Designing a minibinder against ribonuclease VapC

A lone tryptophan, set on a strand in an otherwise mostly helical patch, was the most distinctive residue of this site. The target was the bacterial ribonuclease VapC, and the binder was a miniprotein of 69 residues.

The target sequence was: MRFWDSSALIPLVCEEAISASCRRLLRNDRSVAVWALTRTEMVSAVRRREREGGLDRDETRSALRRIATLAEHWTEVDALAPVRERAERLLGLHPLASADALQLAAALALAQDRPRGRPFVTADDRLGRAAEAEGFEVAIPRA

The starting binder was: GPGRAPTEEDRIEDEAERQLYKLVLGRLEEFIRDAEEHGDDEEVIELMRRAYRKFKAAYEEFERRVRAR

Here is the predicted structure of the unmutated complex.
């Protein structure tokens, strides 16, 4: 099971330079864990791309269907109290936006604060550095 | 024994937790508003509303626990 940040999941539903790398990571371990807001964030990101002209209507429908398919089988970290405690600490230690701190806090809660040997997948270098500093095995998909 | 009175540390921690609930609910409200404003499918909007209701219920349970202390 790998914890996936939203930035590494969008390439699975919208074609980007790193999509092949993200698909390879998913193929190697299909067990996905995410933060509770991740599905909503992905839907919002896809709709934003459509409004900005980056996706047509058919591409948007396809992306939304792929999000639904991913979400059918993933594990959501949705207990806010354990995530809150960890997010507060992370914001004090790392230069992270609150949304990124919540994702990393969710991963730590899932790992029961034992991140060593546990994979964290992100396309965001800042979040990746924070996850590595916390002890995760960070996978950054590259083109 | 009986519960102790809230300390200043308890009040600070409770307020921090409250603000995180408000942050999460606020983000979901923004997603919902954006979806409604741009005429997204009702299925998409309902997905966001279900997430909102889940965290809203968790927030209300949190406030009940704080009041009961």
């Amino acid at each position: 099971m790998r914890f996936w940040d939203s930035s590494a999941l969008i390439p699975l539903v919208c074609e980007e330079a790193i999509s092949a790398s993200c698909r390879r990571l998913l193929r190697n371990d299909r067990s996905v864990a995410v933060w509770a807001l991740t599905r909503t964030e992905m839907v919002s990101a896809v709709r934003r791309r459509e409004r900005e002209g980056g996706l047509d209507r058919d591409e948007t429908r396809s992306a939304l269907r792929r999000i639904a398919t991913l979400a059918e089988h993933w594990t959501e970290v949705d207990a806010l109290a354990p995530v809150r405690e960890r997010a507060e600490r992370l914001l004090g230690l790392h230069p992270l936006a609150s949304a990124d701190a919540l994702q990393l806090a969710a991963a730590l809660a899932l790992a029961q604060d034992r991140p060593r040997g546990r994979p964290f997948v992100t396309a965001d270098d800042r979040l990746g550095r924070a996850a590595e500093a916390e002890g995760f095995e960070v996978a950054i998909p590259r083109a | 024994g009986p519960g102790r009175a809230p300390t200043e540390e308890d009040r600070i921690e409770d307020e921090a937790e409250r603000q995180l609930y408000k942050l999460v609910l606020g983000r979901l409200e923004e997603f919902i508003r954006d979806a409604e404003e741009h005429g997204d499918d009702e299925e998409v909007i309902e997905l966001m509303r279900r997430a909102y209701r889940k965290f809203k219920a968790a927030y209300e349970e949190f406030e009940r626990r704080v009041r009961a202390r």

Every structure was computed, and every effect came from a model's assessment of the predicted interface, with nothing measured. Each design was made from the best so far, the incumbent, and compared with it. Substitutions and positions always refer to the binder.

Design 1. With A to W at position 16 and D to L at position 34, both in the first helix, the binder was predicted to bind less strongly. The starting design had no reliable placement on the target, and adding these hydrophobic side chains did not supply one. There were no dependable contacts to explain the decline.

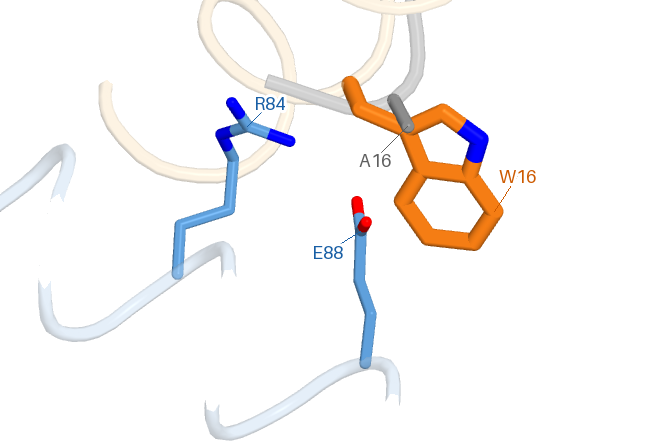
A to W at position 16 is shown near target R84 and E88, with the old side chain gray, the new one orange and target residues blue. Only one of the repeated predictions is pictured each time, with dashes for its possible hydrogen bonds; the description keeps to bonds found in a majority of the models.

Design 2. Predicted binding strength for D to E at position 40 seemed lower than for the incumbent. This substitution, in the loop between the helices, kept the negative charge and lengthened the side chain by a carbon. Neither form docked convincingly, so the reason stayed unknown and the starting design remained the incumbent.

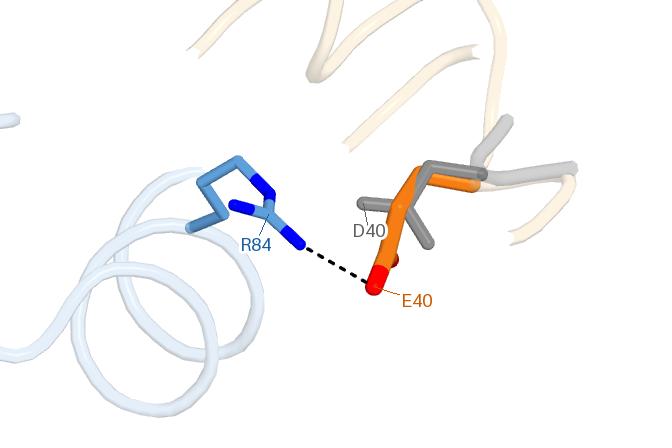
D to E at position 40 is shown with target R84.

Design 3. The variant with E to W at position 17 and V to T at position 44 bound more tightly in the prediction. A credible complex now appeared. In the first helix, W17 lay against the target's L80 and A81, a nonpolar surface plausibly better suited to an indole ring than to a carboxylate. In the second, T44 packed against the target's R47 and hydrogen-bonded to it, its hydroxyl offering something valine lacked. Either substitution could have driven the gain, and both were carried forward.

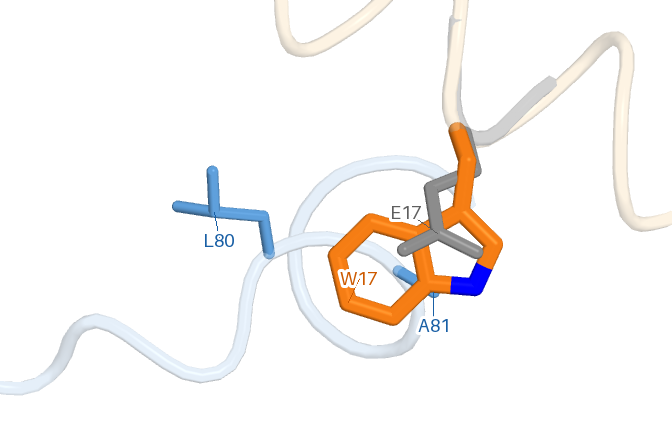
E to W at position 17 is shown with target L80 and A81.

Design 4. The form with A to Y at position 16 and D to Q at position 41 was modelled as gripping far less tightly. A16 had only grazed the target's R84, while D41, in the loop, had formed a salt bridge with the target's R47. The variant could no longer be placed with confidence. Glutamine removed the charge needed for that bridge, and tyrosine may have been too bulky, but their effects could not be separated.

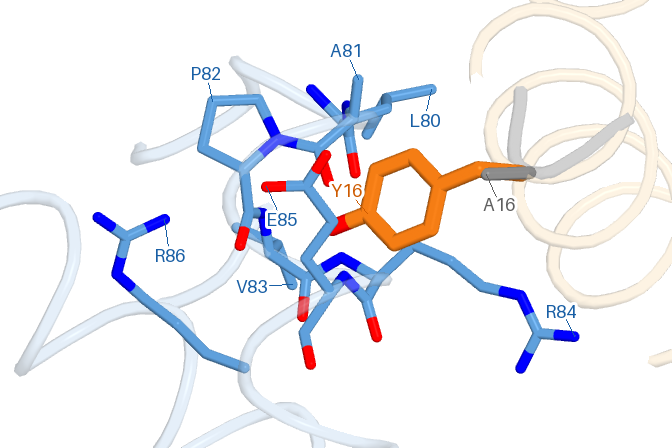
A to Y at position 16 is shown beside the target stretch from L80 to R86.

Design 5. Assessed with L to F at position 23 and L to M at position 28, the binder fell far short of the incumbent's predicted binding. In the first helix, L23 had brushed the target's L102, and L28 had rested on the target's L37 and T40. No trustworthy docking survived. Both replacements were hydrophobic, which suggested that shape mattered at one position or both.

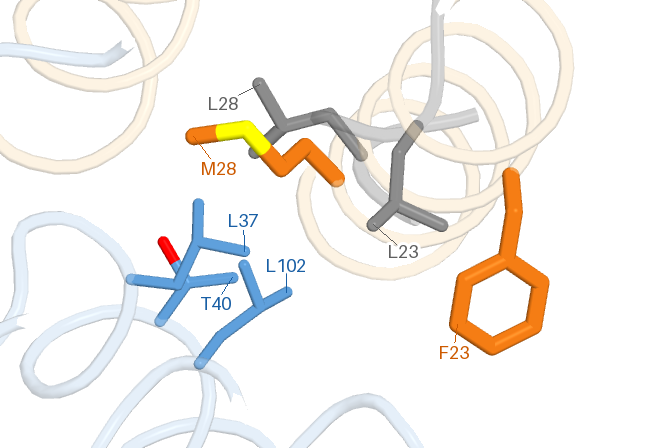
L to M at position 28 and L to F at position 23 are shown with target L37, T40 and L102.

Design 6. Given L to I at position 28 and D to V at position 40, the binder was expected to bind far less strongly, and its placement became uncertain. D40 had leaned on the target's R47 and made a salt bridge with the target's R51, which valine could not reproduce. Isoleucine, branching closer to the backbone, may also have disturbed leucine's fit against the target's L37 and T40.

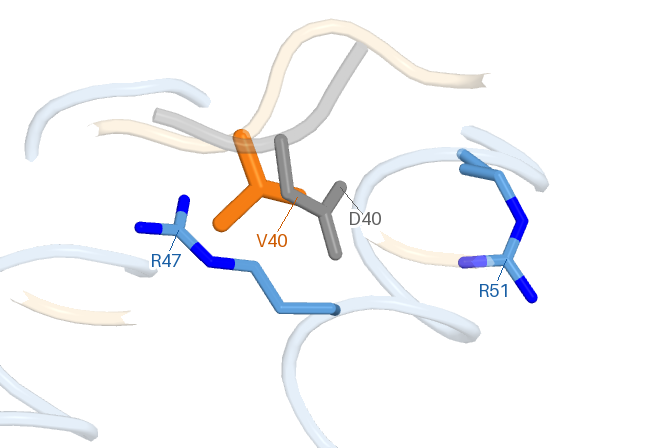
D to V at position 40 is shown with target R47 and R51.

Design 7. Computed binding strength for M to Y at position 48 seemed far higher than for the incumbent. From the second helix, methionine had touched the target's T40 and S44. Tyrosine kept those contacts, reached the target's V43 and hydrogen-bonded to the backbone of its S44. A rigid ring tipped with a hydroxyl apparently suited this partly polar surface. Elsewhere, binder R27 gained a salt bridge with target E41 and binder L47 met target T40, although binder D40 came close to the like-charged target E50. This substitution stood alone, so it earned the credit, and it was kept.

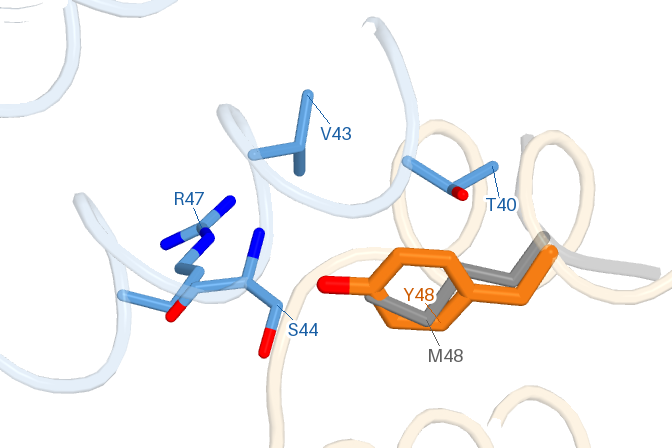
M to Y at position 48 is shown with target T40, V43, S44 and R47.

Design 8. The variant with L to M at position 20 and T to Y at position 44 bound far less tightly in the model. L20, in the first helix, had packed against the target's R84 and L102, and T44 had hydrogen-bonded to the target's R47. Afterwards there was no dependable complex to inspect. Tyrosine also has a hydroxyl, but much farther from the backbone, so it may have been a poor stand-in for threonine. The methionine could also have contributed.

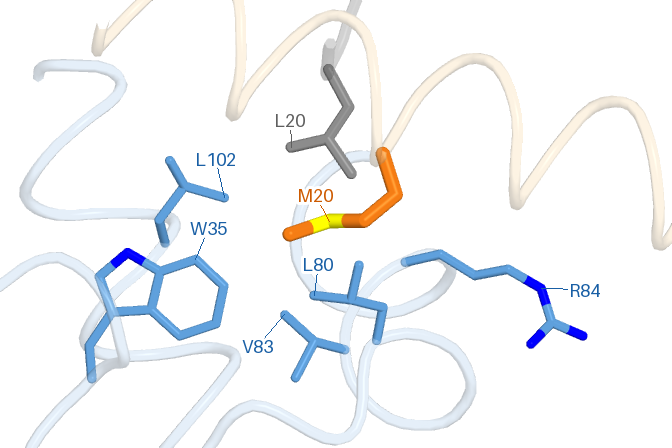
L to M at position 20 is shown with target W35, L80, V83, R84 and L102.

Design 9. The form with F to L at position 31 was predicted to grip less tightly. Phenylalanine, late in the first helix, had covered the target's T40, E41 and S44, whereas leucine reached only T40. Binder F55 also lost touch with target L37. Binder D40 moved away from target E50, but any electrostatic relief was evidently insufficient. The likely cost was the reduced coverage.

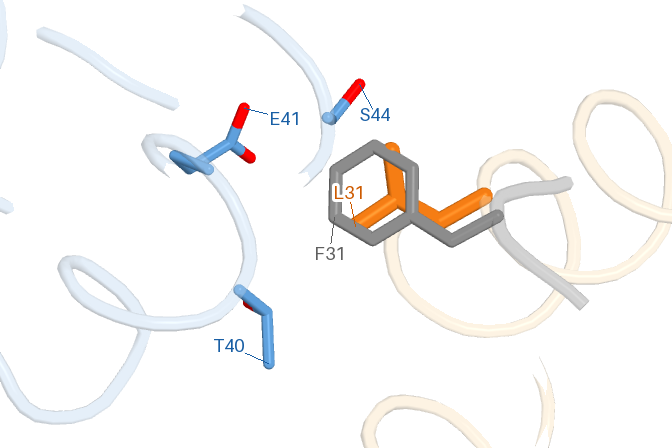
F to L at position 31 is shown with target T40, E41 and S44.

Design 10. Assessed with L to R at position 28 and F to M at position 31, the binder underperformed the incumbent in predicted binding. R28 stayed on the target's L37 and gained a salt bridge with its E41, but gave up its T40. M31, like leucine before it, touched only the target's T40, and binder V24 lost its contact with target L37. The new salt bridge seemed not to repay the lost packing.

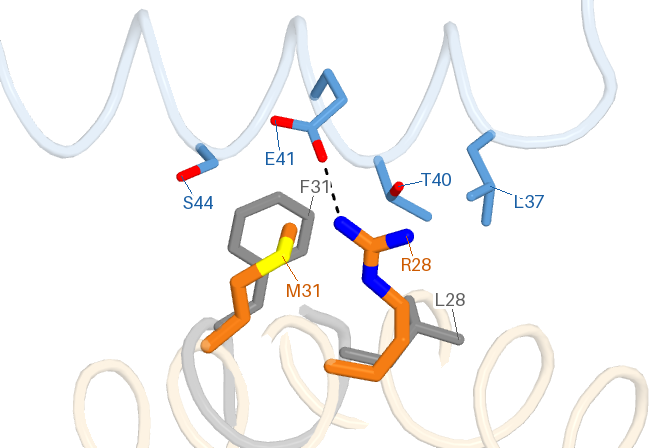
F to M at position 31 and L to R at position 28 are shown with target L37, T40, E41 and S44.

Design 11. With L to T at position 23 and F to N at position 31, the binder was predicted to bind about as strongly as before. T23 only skimmed the target's S98, where leucine had packed, and N31 traded the ring's packing for a hydrogen bond to the target's S44. Binder W17 gained a hydrogen bond to target E88 and binder K54 met target L80, while binder R27 lost its bridge to target E41. The tie hinted that a polar contact at position 31 could replace some packing. Design 7 remained the incumbent.

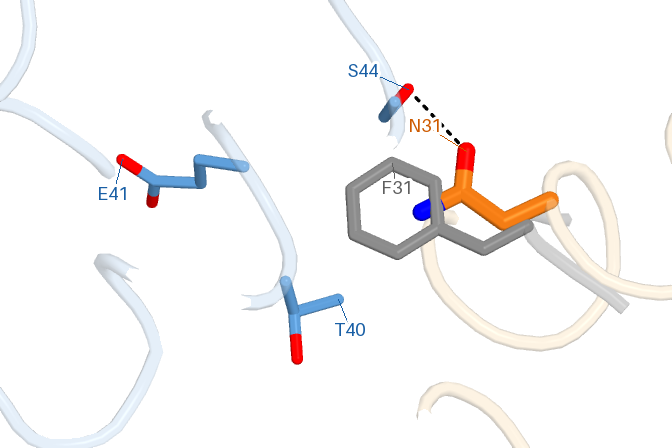
F to N at position 31 is shown with target T40, E41 and S44.

Design 12. Predicted binding strength for V to I at position 24 with A to M at position 58 seemed higher than for the incumbent. In the first helix, valine had reached only the target's L37, and isoleucine added the target's W35, that lone tryptophan, and L80. In the second, methionine packed against the target's L80, which alanine had scarcely reached. Binder A16 also settled onto target R84, while binder L47 left target T40. Both larger side chains plausibly filled space over a hydrophobic patch, and they were carried forward together.

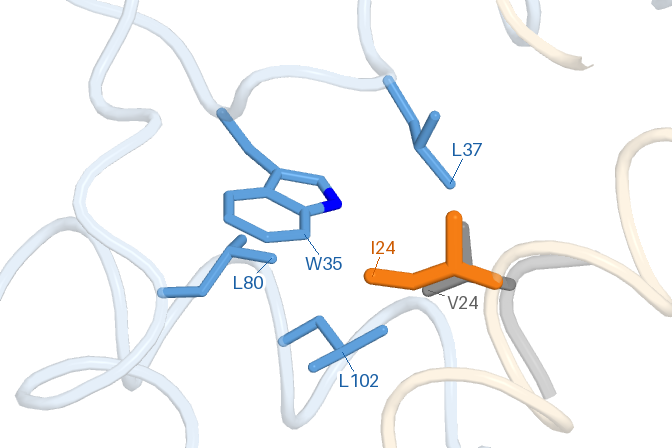
V to I at position 24 is shown with target W35, L37, L80 and L102.

Design 13. The variant with L to D at position 20 and T to I at position 44 was computed to bind far less tightly. The binder adopted a different pose. Position 20 left the target's L80 and R84 for a salt bridge with its R30, and position 44 left the target's R47 for its L110 and Q112. Putting a charge on a hydrophobic patch, removing a hydrogen-bonding hydroxyl, or both may have undone the original arrangement.

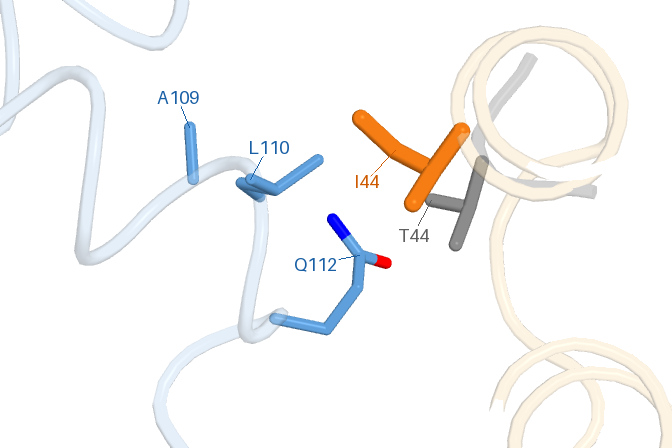
T to I at position 44 is shown with target A109, L110 and Q112.

Design 14. The form with L to Y at position 28 and Y to M at position 48 gripped far less tightly in the prediction. Y28 kept leucine's contacts and added a hydrogen bond to the backbone of the target's A36. M48 still touched the target's T40 and V43, but lost both the packing and the backbone hydrogen bond at its S44. Other contacts shifted: binder D34 gained a bridge to target R51, and binder F55 slid from target L37 to A36. Reversing the substitution from design 7 probably explained some of the loss.

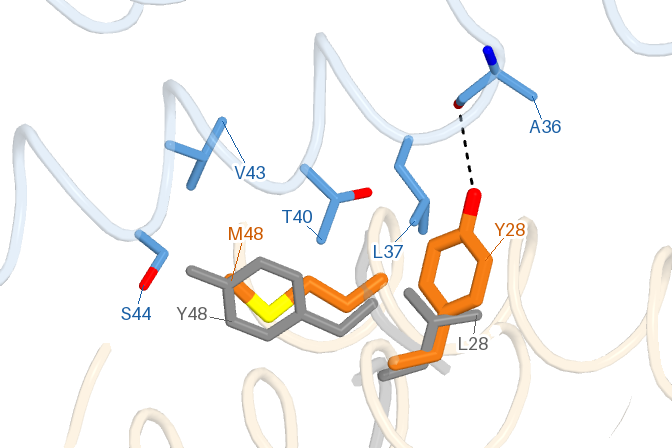
Y to M at position 48 and L to Y at position 28 are shown with target A36, L37, T40, V43 and S44.

Design 15. Assessed with L to Q at position 20 and T to W at position 44, the binder fell far below the incumbent in modelled binding. No reliable placement remained. Glutamine put a polar amide where leucine had met the target's L80 and R84, and tryptophan put a large ring where threonine had bonded to the target's R47. Positions 20 and 44 had again changed together, so neither could be singled out.

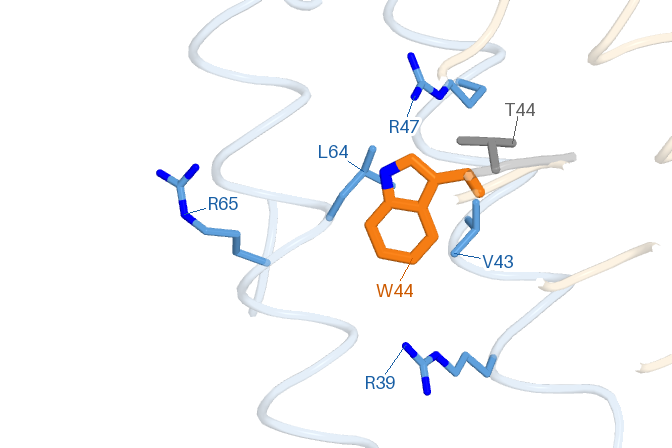
T to W at position 44 is shown with target R39, V43, R47, L64 and R65.

Design 16. With F to K at position 31 and F to E at position 55, the binder was expected to bind far less strongly, and it no longer docked convincingly. F31 had covered the target's T40, E41 and S44, and F55, in the second helix, had lain on the target's L37 and L80. Lysine might have paired with that E41, but a glutamate facing leucines was likely to be costly.

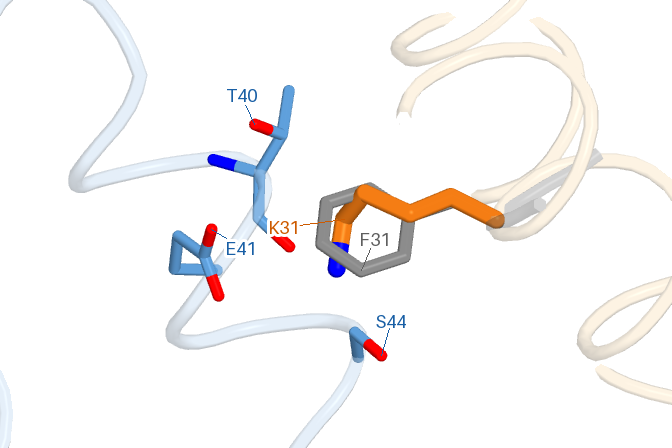
F to K at position 31 is shown with target T40, E41 and S44.

Design 17. Computed binding strength for L to F at position 28 with D to N at position 41 seemed far lower than for the incumbent. The model could not settle on a pose. Asparagine kept aspartate's shape but lacked the charge for the bridge to the target's R47, echoing design 4. Phenylalanine may also have fitted poorly against the target's L37 and T40.

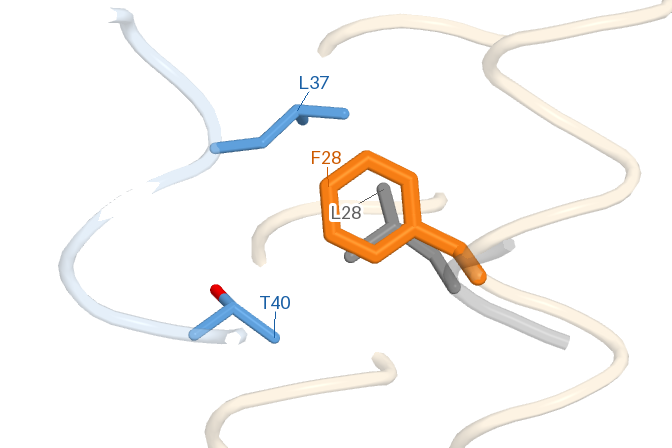
L to F at position 28 is shown with target L37 and T40.

Design 18. The variant with W to Q at position 17 and Y to M at position 48 was predicted to bind less tightly. Q17 kept the target's A81 and hydrogen-bonded to its R84, but lost the ring's packing on its L80 and R84. M48 touched only the target's S44, without the backbone hydrogen bond. Binder F55 gained target A36, while binder L23 left target S98. Losing the aromatic surfaces plausibly outweighed the new polar contact.

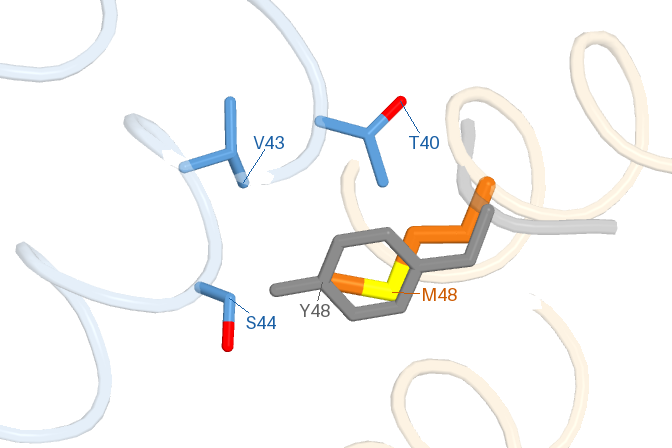
Y to M at position 48 is shown with target T40, V43 and S44.

Design 19. The form with L to F at position 20 and F to H at position 31 was modelled as gripping more tightly. F20 kept leucine's hold on the target's L80 and R84 and extended to its V83 and L102. H31 still packed on the target's T40 and S44, and now hydrogen-bonded to its E41 and S44, apparently combining a ring's coverage with the polarity seen in design 11. Binder R27 also packed against target E41, while binder I24 lost target L80. Both substitutions were kept, with the credit undivided.

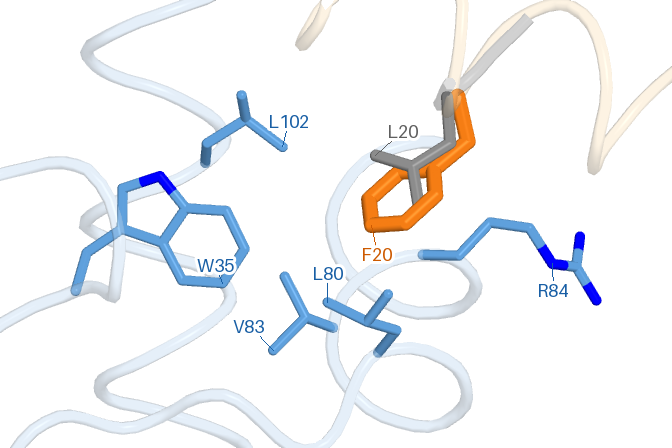
L to F at position 20 is shown with target W35, L80, V83, R84 and L102.

Design 19 was the best overall, with a confidently modelled interface and far stronger predicted binding than the start. It carried W17, F20, I24, H31, T44, Y48 and M58.

Its sequence was: GPGRAPTEEDRIEDEAWRQFYKLILGRLEEHIRDAEEHGDDEETIELYRRAYRKFKAMYEEFERRVRAR

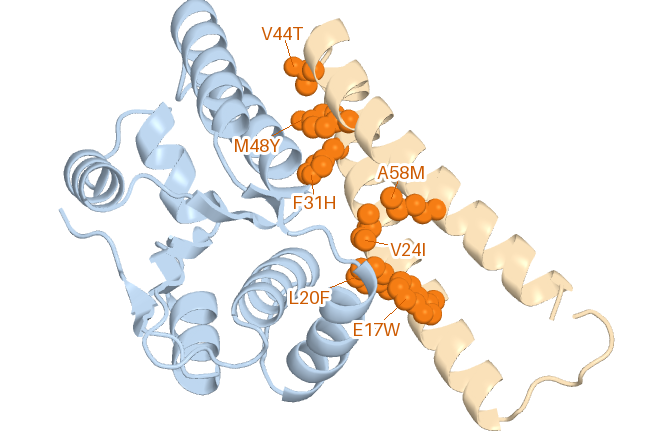
The whole final complex is shown with the target pale blue, the binder pale orange and the side chains that differ from the start as orange spheres.

What did this target want from a binder? Over its W35, L37, L80, V83 and L102, the predictions favored hydrophobic cover: aromatic rings at binder positions 17, 20 and 55, isoleucine at 24 and leucine at 28. Methionine at 58 arrived with a gain but made no clear contact in the final complex. Around the target's T40, E41 and S44, they favored rings that could also hydrogen-bond, namely histidine at 31 and tyrosine at 48, the latter having the clearest evidence of any substitution. Beside the target's R47, they favored a small hydroxyl side chain at 44 and aspartates at 40 and 41. Salt bridges from binder E13 to target R84 and from binder R27 to target E41 completed the arrangement.

The predictions argued against uncharged loop residues at 40 and 41, bulky or purely hydrophobic residues at 44, polar or charged ones at 20 and 55, and any of the replacements tried at 28, although all these warnings came from paired substitutions. They also disfavored leucine or methionine at 31, which lost touch with the target's E41 and S44, and methionine at 48, which could not make tyrosine's hydrogen bond to the target's backbone.